User: The target is the sulfurtransferase complex subunit TusB from Motiliproteus.

Target sequence: MVLHTVNSSPTQSRCLEDCLQLIRPPAVLLLIEDGVYGATTAHQALLDQLPDEISCTVLQPDVDARGLRPLLSERFDLVDDNGFVELTMKCDRVQSWY

Starting minibinder: SSFLAEFKATVLRVLRRRFAAGQVSDSNIKEIIENIMELFARGDEEIRRKAKSLYDRYRRGEISVEEFFRELESI

The two are predicted to dock like this:
Amino acid sequence: MVLHTVNSSPTQSRCLEDCLQLIRPPAVLLLIEDGVYGATTAHQALLDQLPDEISCTVLQPDVDARGLRPLLSERFDLVDDNGFVELTMKCDRVQSWY
Amino acid sequence: SSFLAEFKATVLRVLRRRFAAGQVSDSNIKEIIENIMELFARGDEEIRRKAKSLYDRYRRGEISVEEFFRELESI
């Protein structure tokens, strides 16, 4: 299982868009740092490209630091820092998009 | 290139920033460190030895959590 991380917003780079074109099951998407903006409903058209089989997660401390909780798409589950480590432990590879 | 290299470049970087800012709750810190030690246990014998030694020093109070993470990144 591959963990894909994205750390820049869709307005800063094409990283999330490129990830969505290449991500394949079994995989988990985790948005971190400024990448958490990609989990908001403001980017719903991009989120509609997500494969249904992919588990989508977003790092809670980064969401909270930016005040984004009320704006998150229901497609995404919040994970905390321990959850970040636990997701990494379940995967055999990490692909970073930055 | 290796799994530990990606872990350090992503996960450790984020966690070190969080710890430096005082943004990690005490209730999570022990579990986080124990899970990280499990990841380093996937390394070769030298990596496992260095990580274990560092963890033992942290547990004994010889180094702070910040020093633990800083030294862990260099393993």
């Amino acid at each position: 299982m591959v963990l894909h991380t994205v750390n820049s917003s869709p307005t800063q780079s094409r990283c999330l868009e490129d990830c969505l074109q290449l991500i394949r099951p079994p995989a988990v998407l985790l948005l971190i740092e400024d990448g958490v903006y990609g989990a908001t409903t403001a980017h719903q058209a991009l989120l509609d490209q997500l494969p249904d089989e992919i588990s989508c997660t977003v790092l809670q401390p980064d969401v909270d630091a930016r005040g984004l909780r009320p704006l998150l798409s229901e497609r995404f589950d919040l994970v905390d820092d321990n959850g970040f480590v636990e997701l990494t432990m379940k995967c055999d590879r990490v692909q970073s998009w930055y | 290139s290796s799994f530990l290299a990606e872990f350090k470049a992503t996960v450790l970087r984020v966690l070190r920033r969080r710890f430096a800012a005082g943004q990690v709750s005490d209730s999570n810190i022990k579990e986080i460190i124990e899970n990280i030690m499990e990841l380093f246990a996937r390394g070769d014998e030298e990596i496992r030895r260095k990580a274990k030694s560092l963890y033992d020093r942290y547990r004994r109070g010889e180094i702070s959590v910040e020093e633990f993470f800083r030294e862990l990144e260099s393993i």

Model: All structures and outcomes here come from prediction, and none has been measured.

User: The first trial edits the binder's first helix with Thr10→His/Arg13→Ile. Thr10 packs against target Thr5 and hydrogen-bonds to Ser96, while Arg13 forms a salt bridge with target Glu33. What happens?

Model: The pair is predicted to be very harmful. His10 keeps the Ser96 bond and rests on target Val94, but Ile13 has no lasting contact, and binder Glu6 loses its own bond to Ser96. The missing salt bridge may contribute, as may fitting a polar ring at position 10.

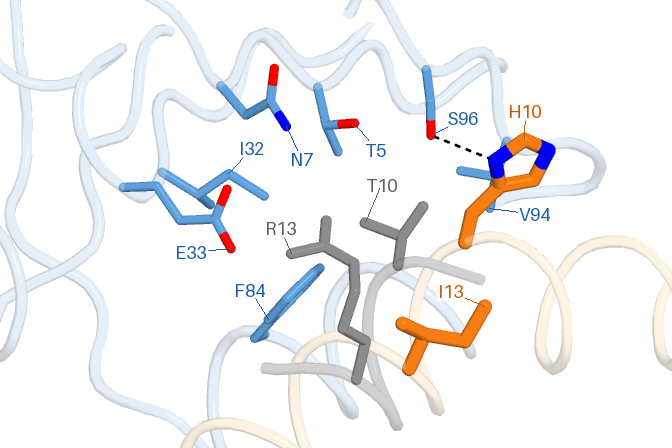
Thr10→His/Arg13→Ile near target Thr5, Glu33, Val94 and Ser96, with old side chains gray, new ones orange and target residues blue. In every panel, a dashed line is a polar contact in that particular model; only those that persist from model to model count as bonds in the text.

User: What about Glu38→His/Arg42→Ile in the second helix? Both residues lie against target Met89, and Arg42 hydrogen-bonds to the backbone of Met89 and Cys91.

Model: This is expected to hurt. His38 still meets Met89, but Ile42 falls out of contact. Arginine can reach backbone carbonyls and donate hydrogen bonds, which isoleucine cannot, so that loss is the likelier cause.

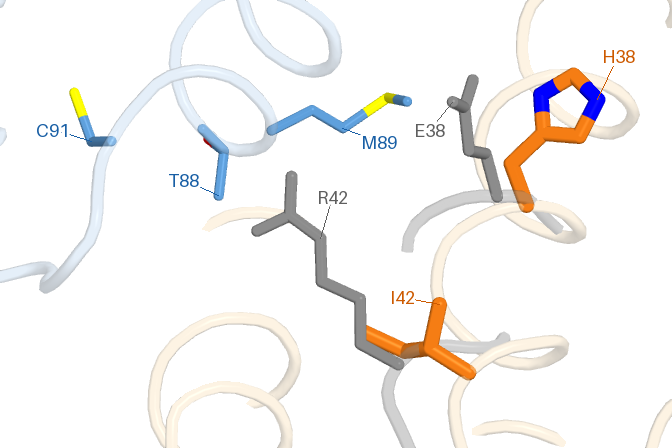
Glu38→His/Arg42→Ile beside target Thr88, Met89 and Cys91.

User: And Thr10→Ser/Glu31→Tyr? Binder Thr10 contacts target Thr5 and Ser96. Binder Glu31 hydrogen-bonds to target Asn82 and sits near the like-charged Glu86.

Model: The variant underperforms badly in silico. It cannot be placed reliably on the target, so contacts offer no explanation. Serine has less packing surface and tyrosine adds bulk; either could matter.

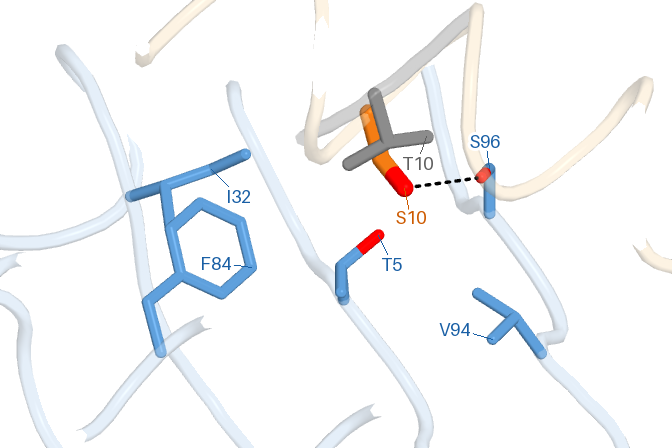
Thr10→Ser with target Thr5, Val94 and Ser96.

User: Next is Arg13→Ala/Ile36→Pro. Arg13 pairs with target Glu33, and Ile36 packs against target Val85.

Model: These edits are predicted to be highly deleterious. No dependable binding arrangement emerges. Proline lacks the backbone hydrogen a helix needs and probably distorts the second helix, though alanine also removes a charge pair.

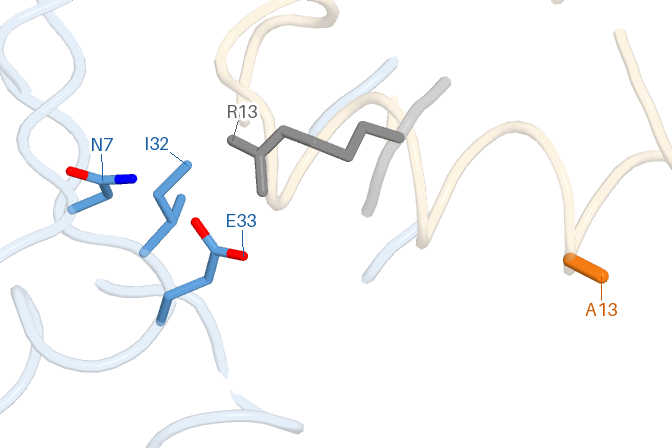
Arg13→Ala laid onto the parent's pose, near target Asn7, Ile32 and Glu33.

User: How does Leu15→Val/Glu38→Asp fare? Leu15 rests on target Asp81, and Glu38 on target Met89.

Model: It is predicted to impair binding severely, and the binder's position becomes uncertain. Both replacements are shorter and less favorable in helices, so reach or helix stability may suffer.

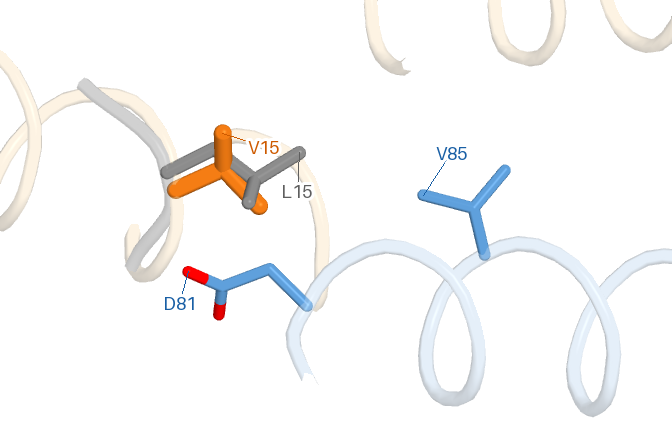
Leu15→Val near target Asp81 and Val85.

User: Consider Ser2→Arg/Phe19→Leu/Val24→Ile. Ser2 and Phe19 have no persistent target contact, and Val24, in a binder loop, only grazes target Asp81.

Model: The trio is predicted to be beneficial and becomes the parent. Arg2 and Leu19 remain clear of the target, Ile24 still grazes Asp81, and binder Val14 loses touch with target Glu33. The contacts do not explain the gain.

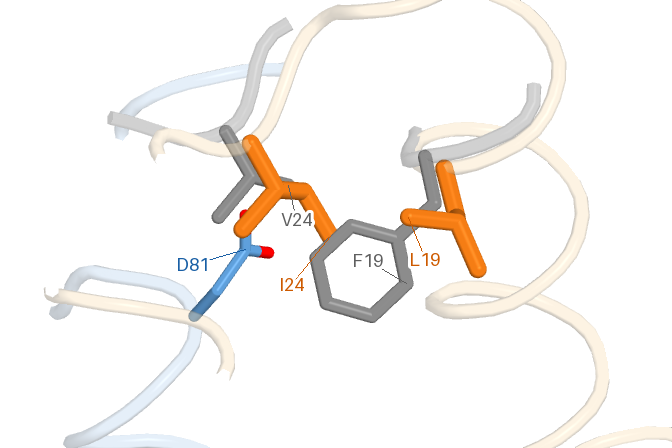
Phe19→Leu and Val24→Ile with target Asp81.

User: Now Glu6→Lys/Ile24→Val. Glu6 lies against target Val94, and Ile24 brushes target Asp81.

Model: This is expected to hurt greatly. The predicted complex is too uncertain to read. Since the starting design docks with Val24, suspicion falls on Lys6, which could bring a positive charge near target Arg93.

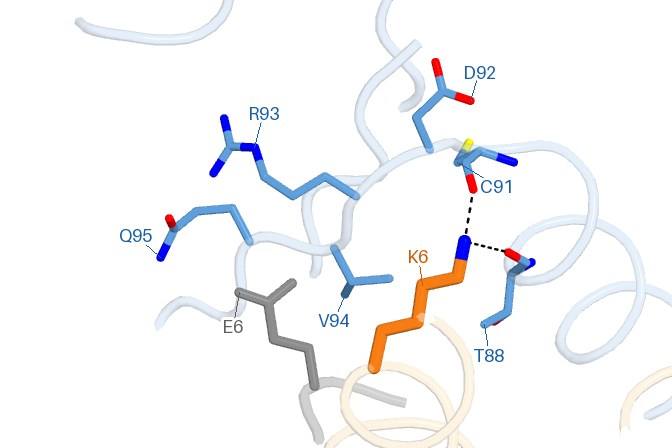
Glu6→Lys beside target Asp92, Arg93 and Val94.

User: What of Thr10→Ile/Val14→Phe/Ser74→Ala? Thr10 now only skims target Thr5, Val94 and Ser96. Val14 packs against target Phe84, and Ser74 makes no regular contact.

Model: The set is predicted to be neutral, so the parent stays. Ile10 settles on Val94 and Ser96, Phe14 spreads over target Ile32, Glu33, Leu59 and Phe84, and Ala74 stays off the interface. Binder Glu6 gains a salt bridge to target Arg93, but binder Arg13 and Arg18 lose theirs to Glu33 and Asp62. Gains and losses may cancel.

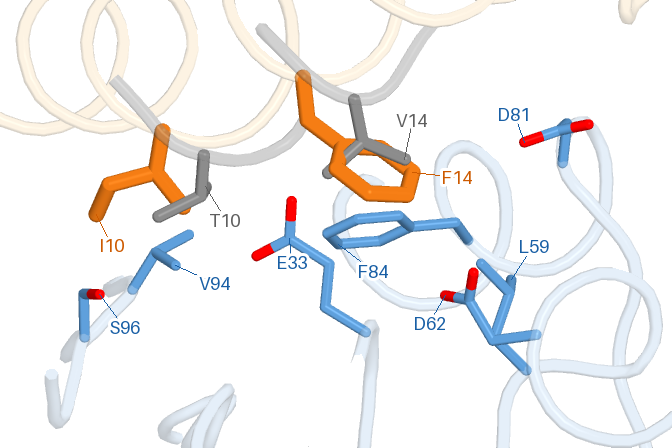
Thr10→Ile and Val14→Phe among target Glu33, Leu59, Phe84, Val94 and Ser96.

User: And Thr10→Ile/Val14→Phe alone, replacing the same light touch at position 10 and the contact with target Phe84?

Model: The pair is predicted to be harmless, with no clear gain, and is not kept. The new packing recurs, suggesting Ala74 matters little. Again the Arg13 bridge goes, as does binder Leu39's contact with target Thr88, perhaps offsetting the better hydrophobic coverage.

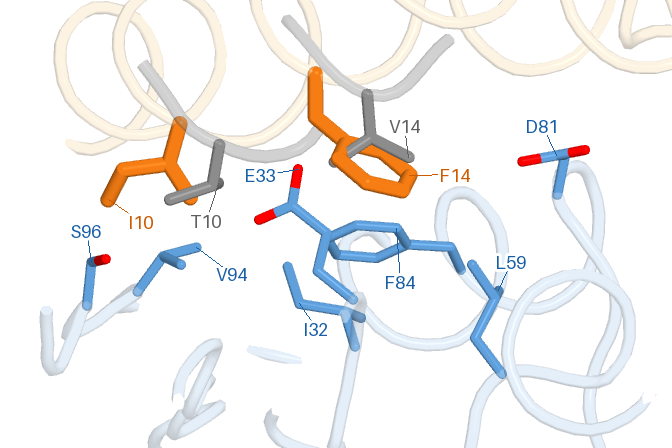
Thr10→Ile/Val14→Phe with target Ile32, Leu59, Phe84, Val94 and Ser96.

User: Take Glu6→Gly/Val11→Met/Glu31→His. Glu6 touches target Val94, Val11 touches target Phe84, and Glu31 hydrogen-bonds to target Asn82.

Model: In silico, it underperforms by a wide margin. Met11 extends to target Val85, but Gly6 hardly reaches the target, and His31 meets Asn82 without the hydrogen bond. Glycine may also loosen the helix. The blame cannot be divided among the edits.

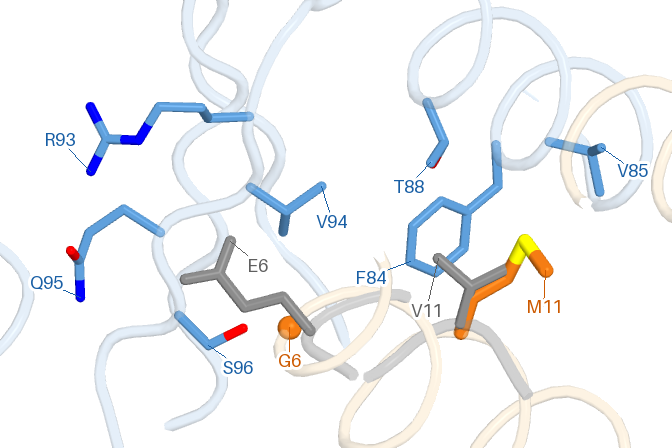
Glu6→Gly and Val11→Met near target Phe84, Val85, Val94 and Ser96.

User: What about Asn35→Ser/Ile75→Leu? Asn35 hydrogen-bonds to target Asn82 and packs against Met89. Ile75, at the binder's end, has no stable target contact.

Model: That is predicted to impair binding. Ser35 touches only target Val85, and Leu75 stays away. Serine is probably too short to span Asn82 and Met89 as the amide does.

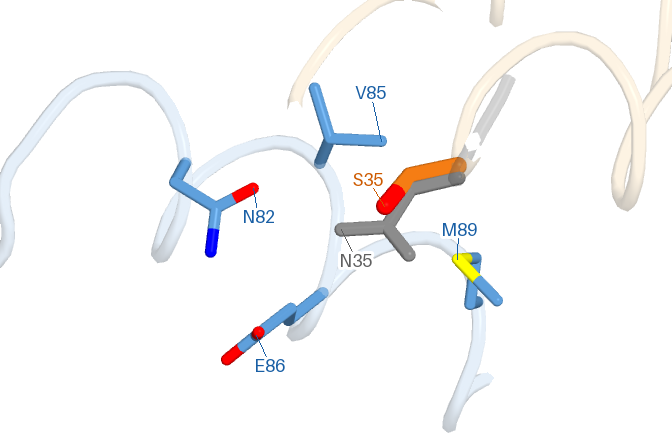
Asn35→Ser facing target Asn82, Val85, Glu86 and Met89.

User: Then Arg13→Gly/Glu31→Ser, where Arg13 bridges to target Glu33 and Glu31 bonds to target Asn82 near Glu86?

Model: The combination is predicted to be strongly deleterious. Ser31 keeps the Asn82 bond and removes the like charge near Glu86, but packs less. Gly13 contacts nothing consistently. Losing the bridge while making the helix more flexible is a plausible cause.

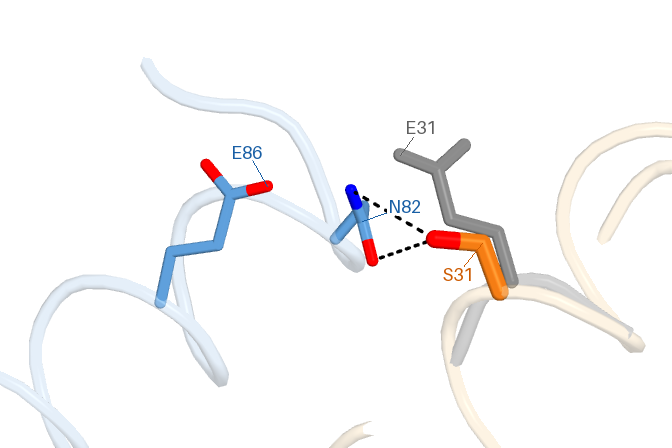
Glu31→Ser beside target Asn82 and Glu86.

User: How about Leu39→Val/Lys50→Arg? Leu39 packs against target Thr88 and Met89, while Lys50, in the third helix, is off the interface.

Model: This variant outperforms the parent in silico and replaces it. Val39 keeps only Met89, and Arg50 remains out of contact. Binder Phe7 and Asn35 now reach target Val85, and Val14 regains target Glu33. The smaller side chain may let the helices seat better, though Arg50 could contribute indirectly.

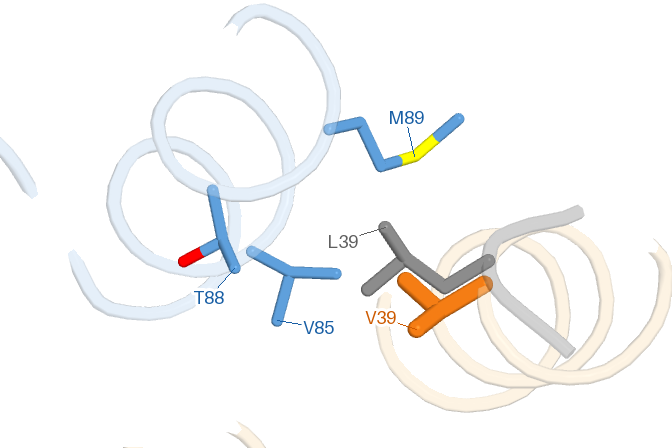
Leu39→Val near target Val85, Thr88 and Met89.

User: Next, Arg2→Ser/Val11→Thr. Arg2 has no enduring target contact, and Val11 sits on target Phe84.

Model: A large harmful effect is predicted. Ser2 makes no contact, while Thr11 touches Phe84 and Val85 and hydrogen-bonds to target Thr88. Binder Phe7 loses Val85, however, and Arg18 loses its bridge to target Asp62. A hydroxyl may suit this hydrophobic patch poorly, but undoing Arg2 could also count.

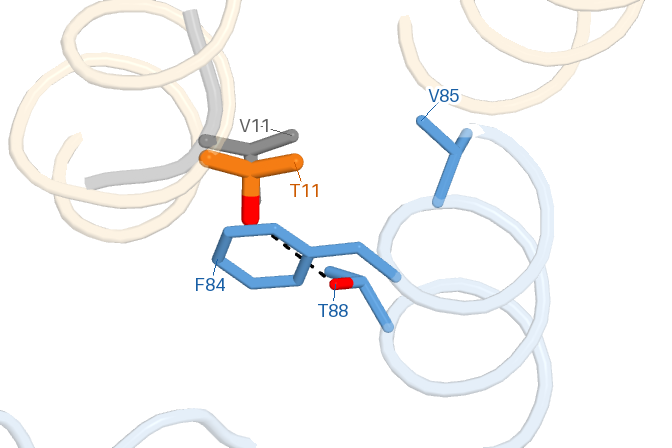
Val11→Thr against target Phe84, Val85 and Thr88.

User: And Glu6→Phe/Ile32→Asn/Asn35→Leu? Glu6 contacts target Val94 and bonds to Ser96. Binder Ile32 packs against target Asp81 and Asn82. Asn35 bonds to target Asn82 and Glu86 and touches Val85 and Met89.

Model: Together they are expected to hurt considerably. Phe6 covers target Thr5, Thr88, Val94 and Ser96, and Asn32 bonds to Asn82 and the Asp81 backbone. Leu35 still packs, but the hydrogen bonds at positions 6 and 35 vanish, and binder Ile36 leaves Val85. Swapping polar and nonpolar roles probably mismatches the surface.

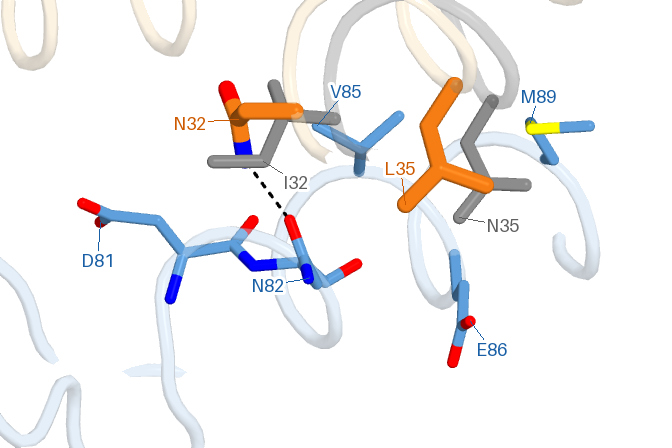
Ile32→Asn and Asn35→Leu along target Asp81, Asn82, Val85, Glu86 and Met89.

User: What happens with Thr10→Asn/Arg18→Leu/Ile32→Asn? Thr10 brushes target Thr5, Phe84 and Ser96. Arg18 packs against target Pro61 and forms salt bridges with Asp62 and Asp81. Binder Ile32 rests on target Asp81 and Asn82.

Model: Binding is predicted to be greatly impaired. The binder shifts, with Asn10 bonding to target Asn7, Leu18 touching only Asp81, and Asn32 just grazing Val85. Leucine cannot pair with the aspartates, which may release an anchor.

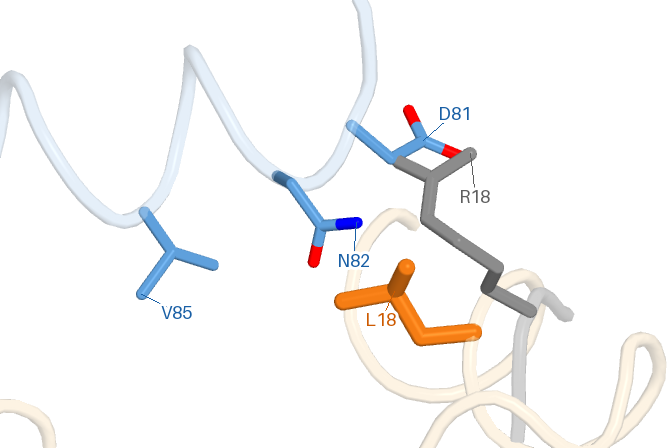
Arg18→Leu, with the parent laid onto the new pose, near target Asp81, Asn82 and Val85.

User: Consider Glu6→Arg/Ile24→Met. Glu6 lies on target Val94 and bonds to Ser96, and Ile24 skims target Asp81.

Model: It underperforms heavily in silico. Arg6 packs on Val94 and bonds to its backbone, but the Ser96 bond is gone and Met24 drifts out of contact. Variants with lysine, glycine, phenylalanine and arginine at position 6 all fare poorly, suggesting the acid matters, although each carries other edits.

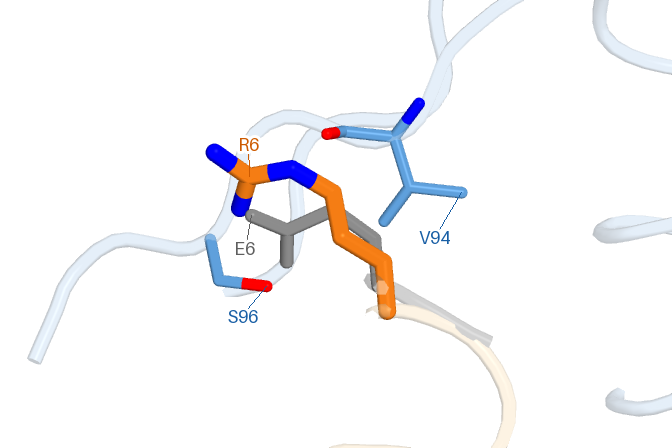
Glu6→Arg beside target Val94 and Ser96.

User: What about Phe7→Leu/Leu15→Phe/Arg18→Glu? Phe7 packs against target Val85 and Thr88, Leu15 against target Asp81, and Arg18 pairs with target Asp62 and Asp81.

Model: The set is predicted to be severely deleterious. The binder docks differently, with Leu7 on target Phe84, Phe15 brushing Met89, and Glu18 near the like-charged Glu86. Repulsion between Glu18 and the aspartates probably disfavors the original placement.

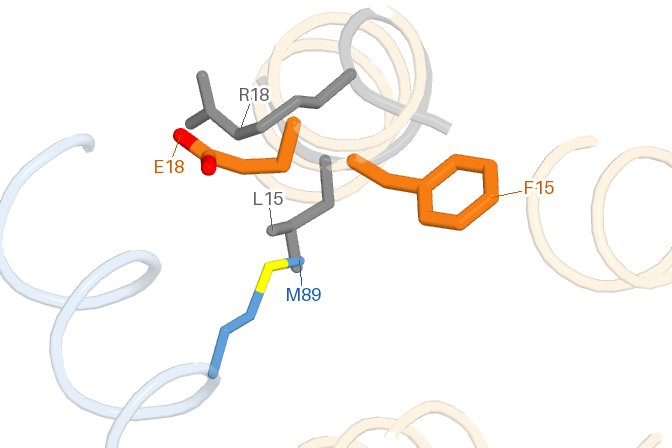
Leu15→Phe and Arg18→Glu, with the parent laid onto the new pose, near target Met89.

User: And Thr10→Ile/Val14→Phe on the current parent? Thr10 lightly touches target Thr5, Phe84 and Ser96, and Val14 packs against target Glu33 and Phe84.

Model: Here the pair is expected to help, and it is kept. Ile10 packs on target Val94 and Ser96, and Phe14 covers target Ile32, Glu33, Leu59 and Phe84. Binder Glu6 trades its Ser96 bond for a salt bridge to target Arg93, while the Arg13–Glu33 and Arg18–Asp62 bridges go. The earlier parent lacked Val39 and Arg50, so these may let the added packing pay off.

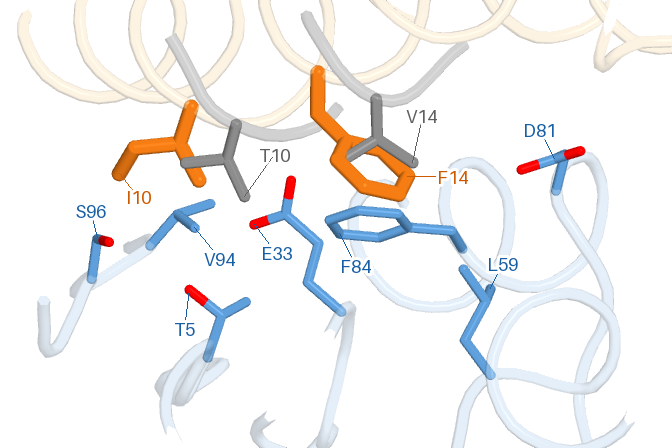
Thr10→Ile/Val14→Phe against target Glu33, Leu59, Phe84, Val94 and Ser96.

User: Which design comes out best overall?

Model: The one carrying Ser2→Arg/Thr10→Ile/Val14→Phe/Phe19→Leu/Val24→Ile/Leu39→Val/Lys50→Arg. It far outperforms the start in silico, with a confidently predicted interface.

Final sequence: SRFLAEFKAIVLRFLRRRLAAGQISDSNIKEIIENIMEVFARGDEEIRRRAKSLYDRYRRGEISVEEFFRELESI

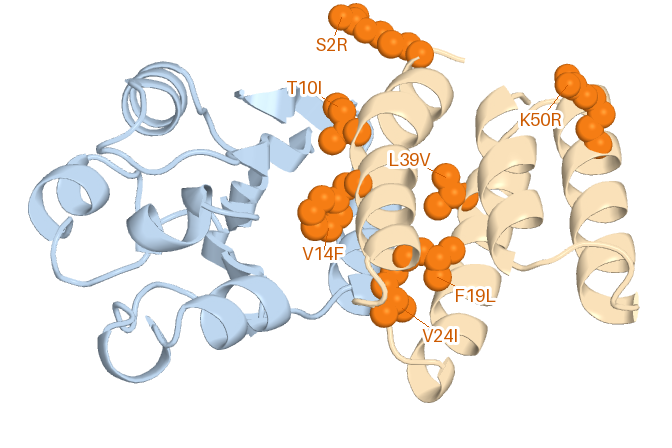
The final complex, with the target pale blue, the binder pale orange and the changed side chains as orange spheres.

User: What does this target want from a binder?

Model: The predictions favor a hydrophobic core held by two helices and edged with matched polar groups. In the binder's first helix, Phe3, Phe7 and Val11 cover target Thr88, with Val11 also on Phe84. Ile10 covers target Val94, and aromatic Phe14 spans target Ile32, Leu59 and Phe84. That last pair helps only in the parent with Val39 and Arg50.

Around the core, they favor binder Glu6 near target Arg93, Arg17 at target Glu33, and Leu15 and Arg18 at target Asp81. The Arg13 bridge can be spared in the best design, though every variant replacing Arg13 fares badly. In the second helix, they favor Glu31 and Asn35 bonding to target Asn82, Ile32 beside it, Ile36 on target Val85, Glu38 and compact Val39 on target Met89, and long Arg42 reaching the target backbone.

Because edits come in groups, single-position lessons remain inferences. The predictions argue against proline or glycine in the contact helices, losing the charges at positions 6 and 18, polar replacements at 11 and 32, and shorter side chains at 15, 35 and 42.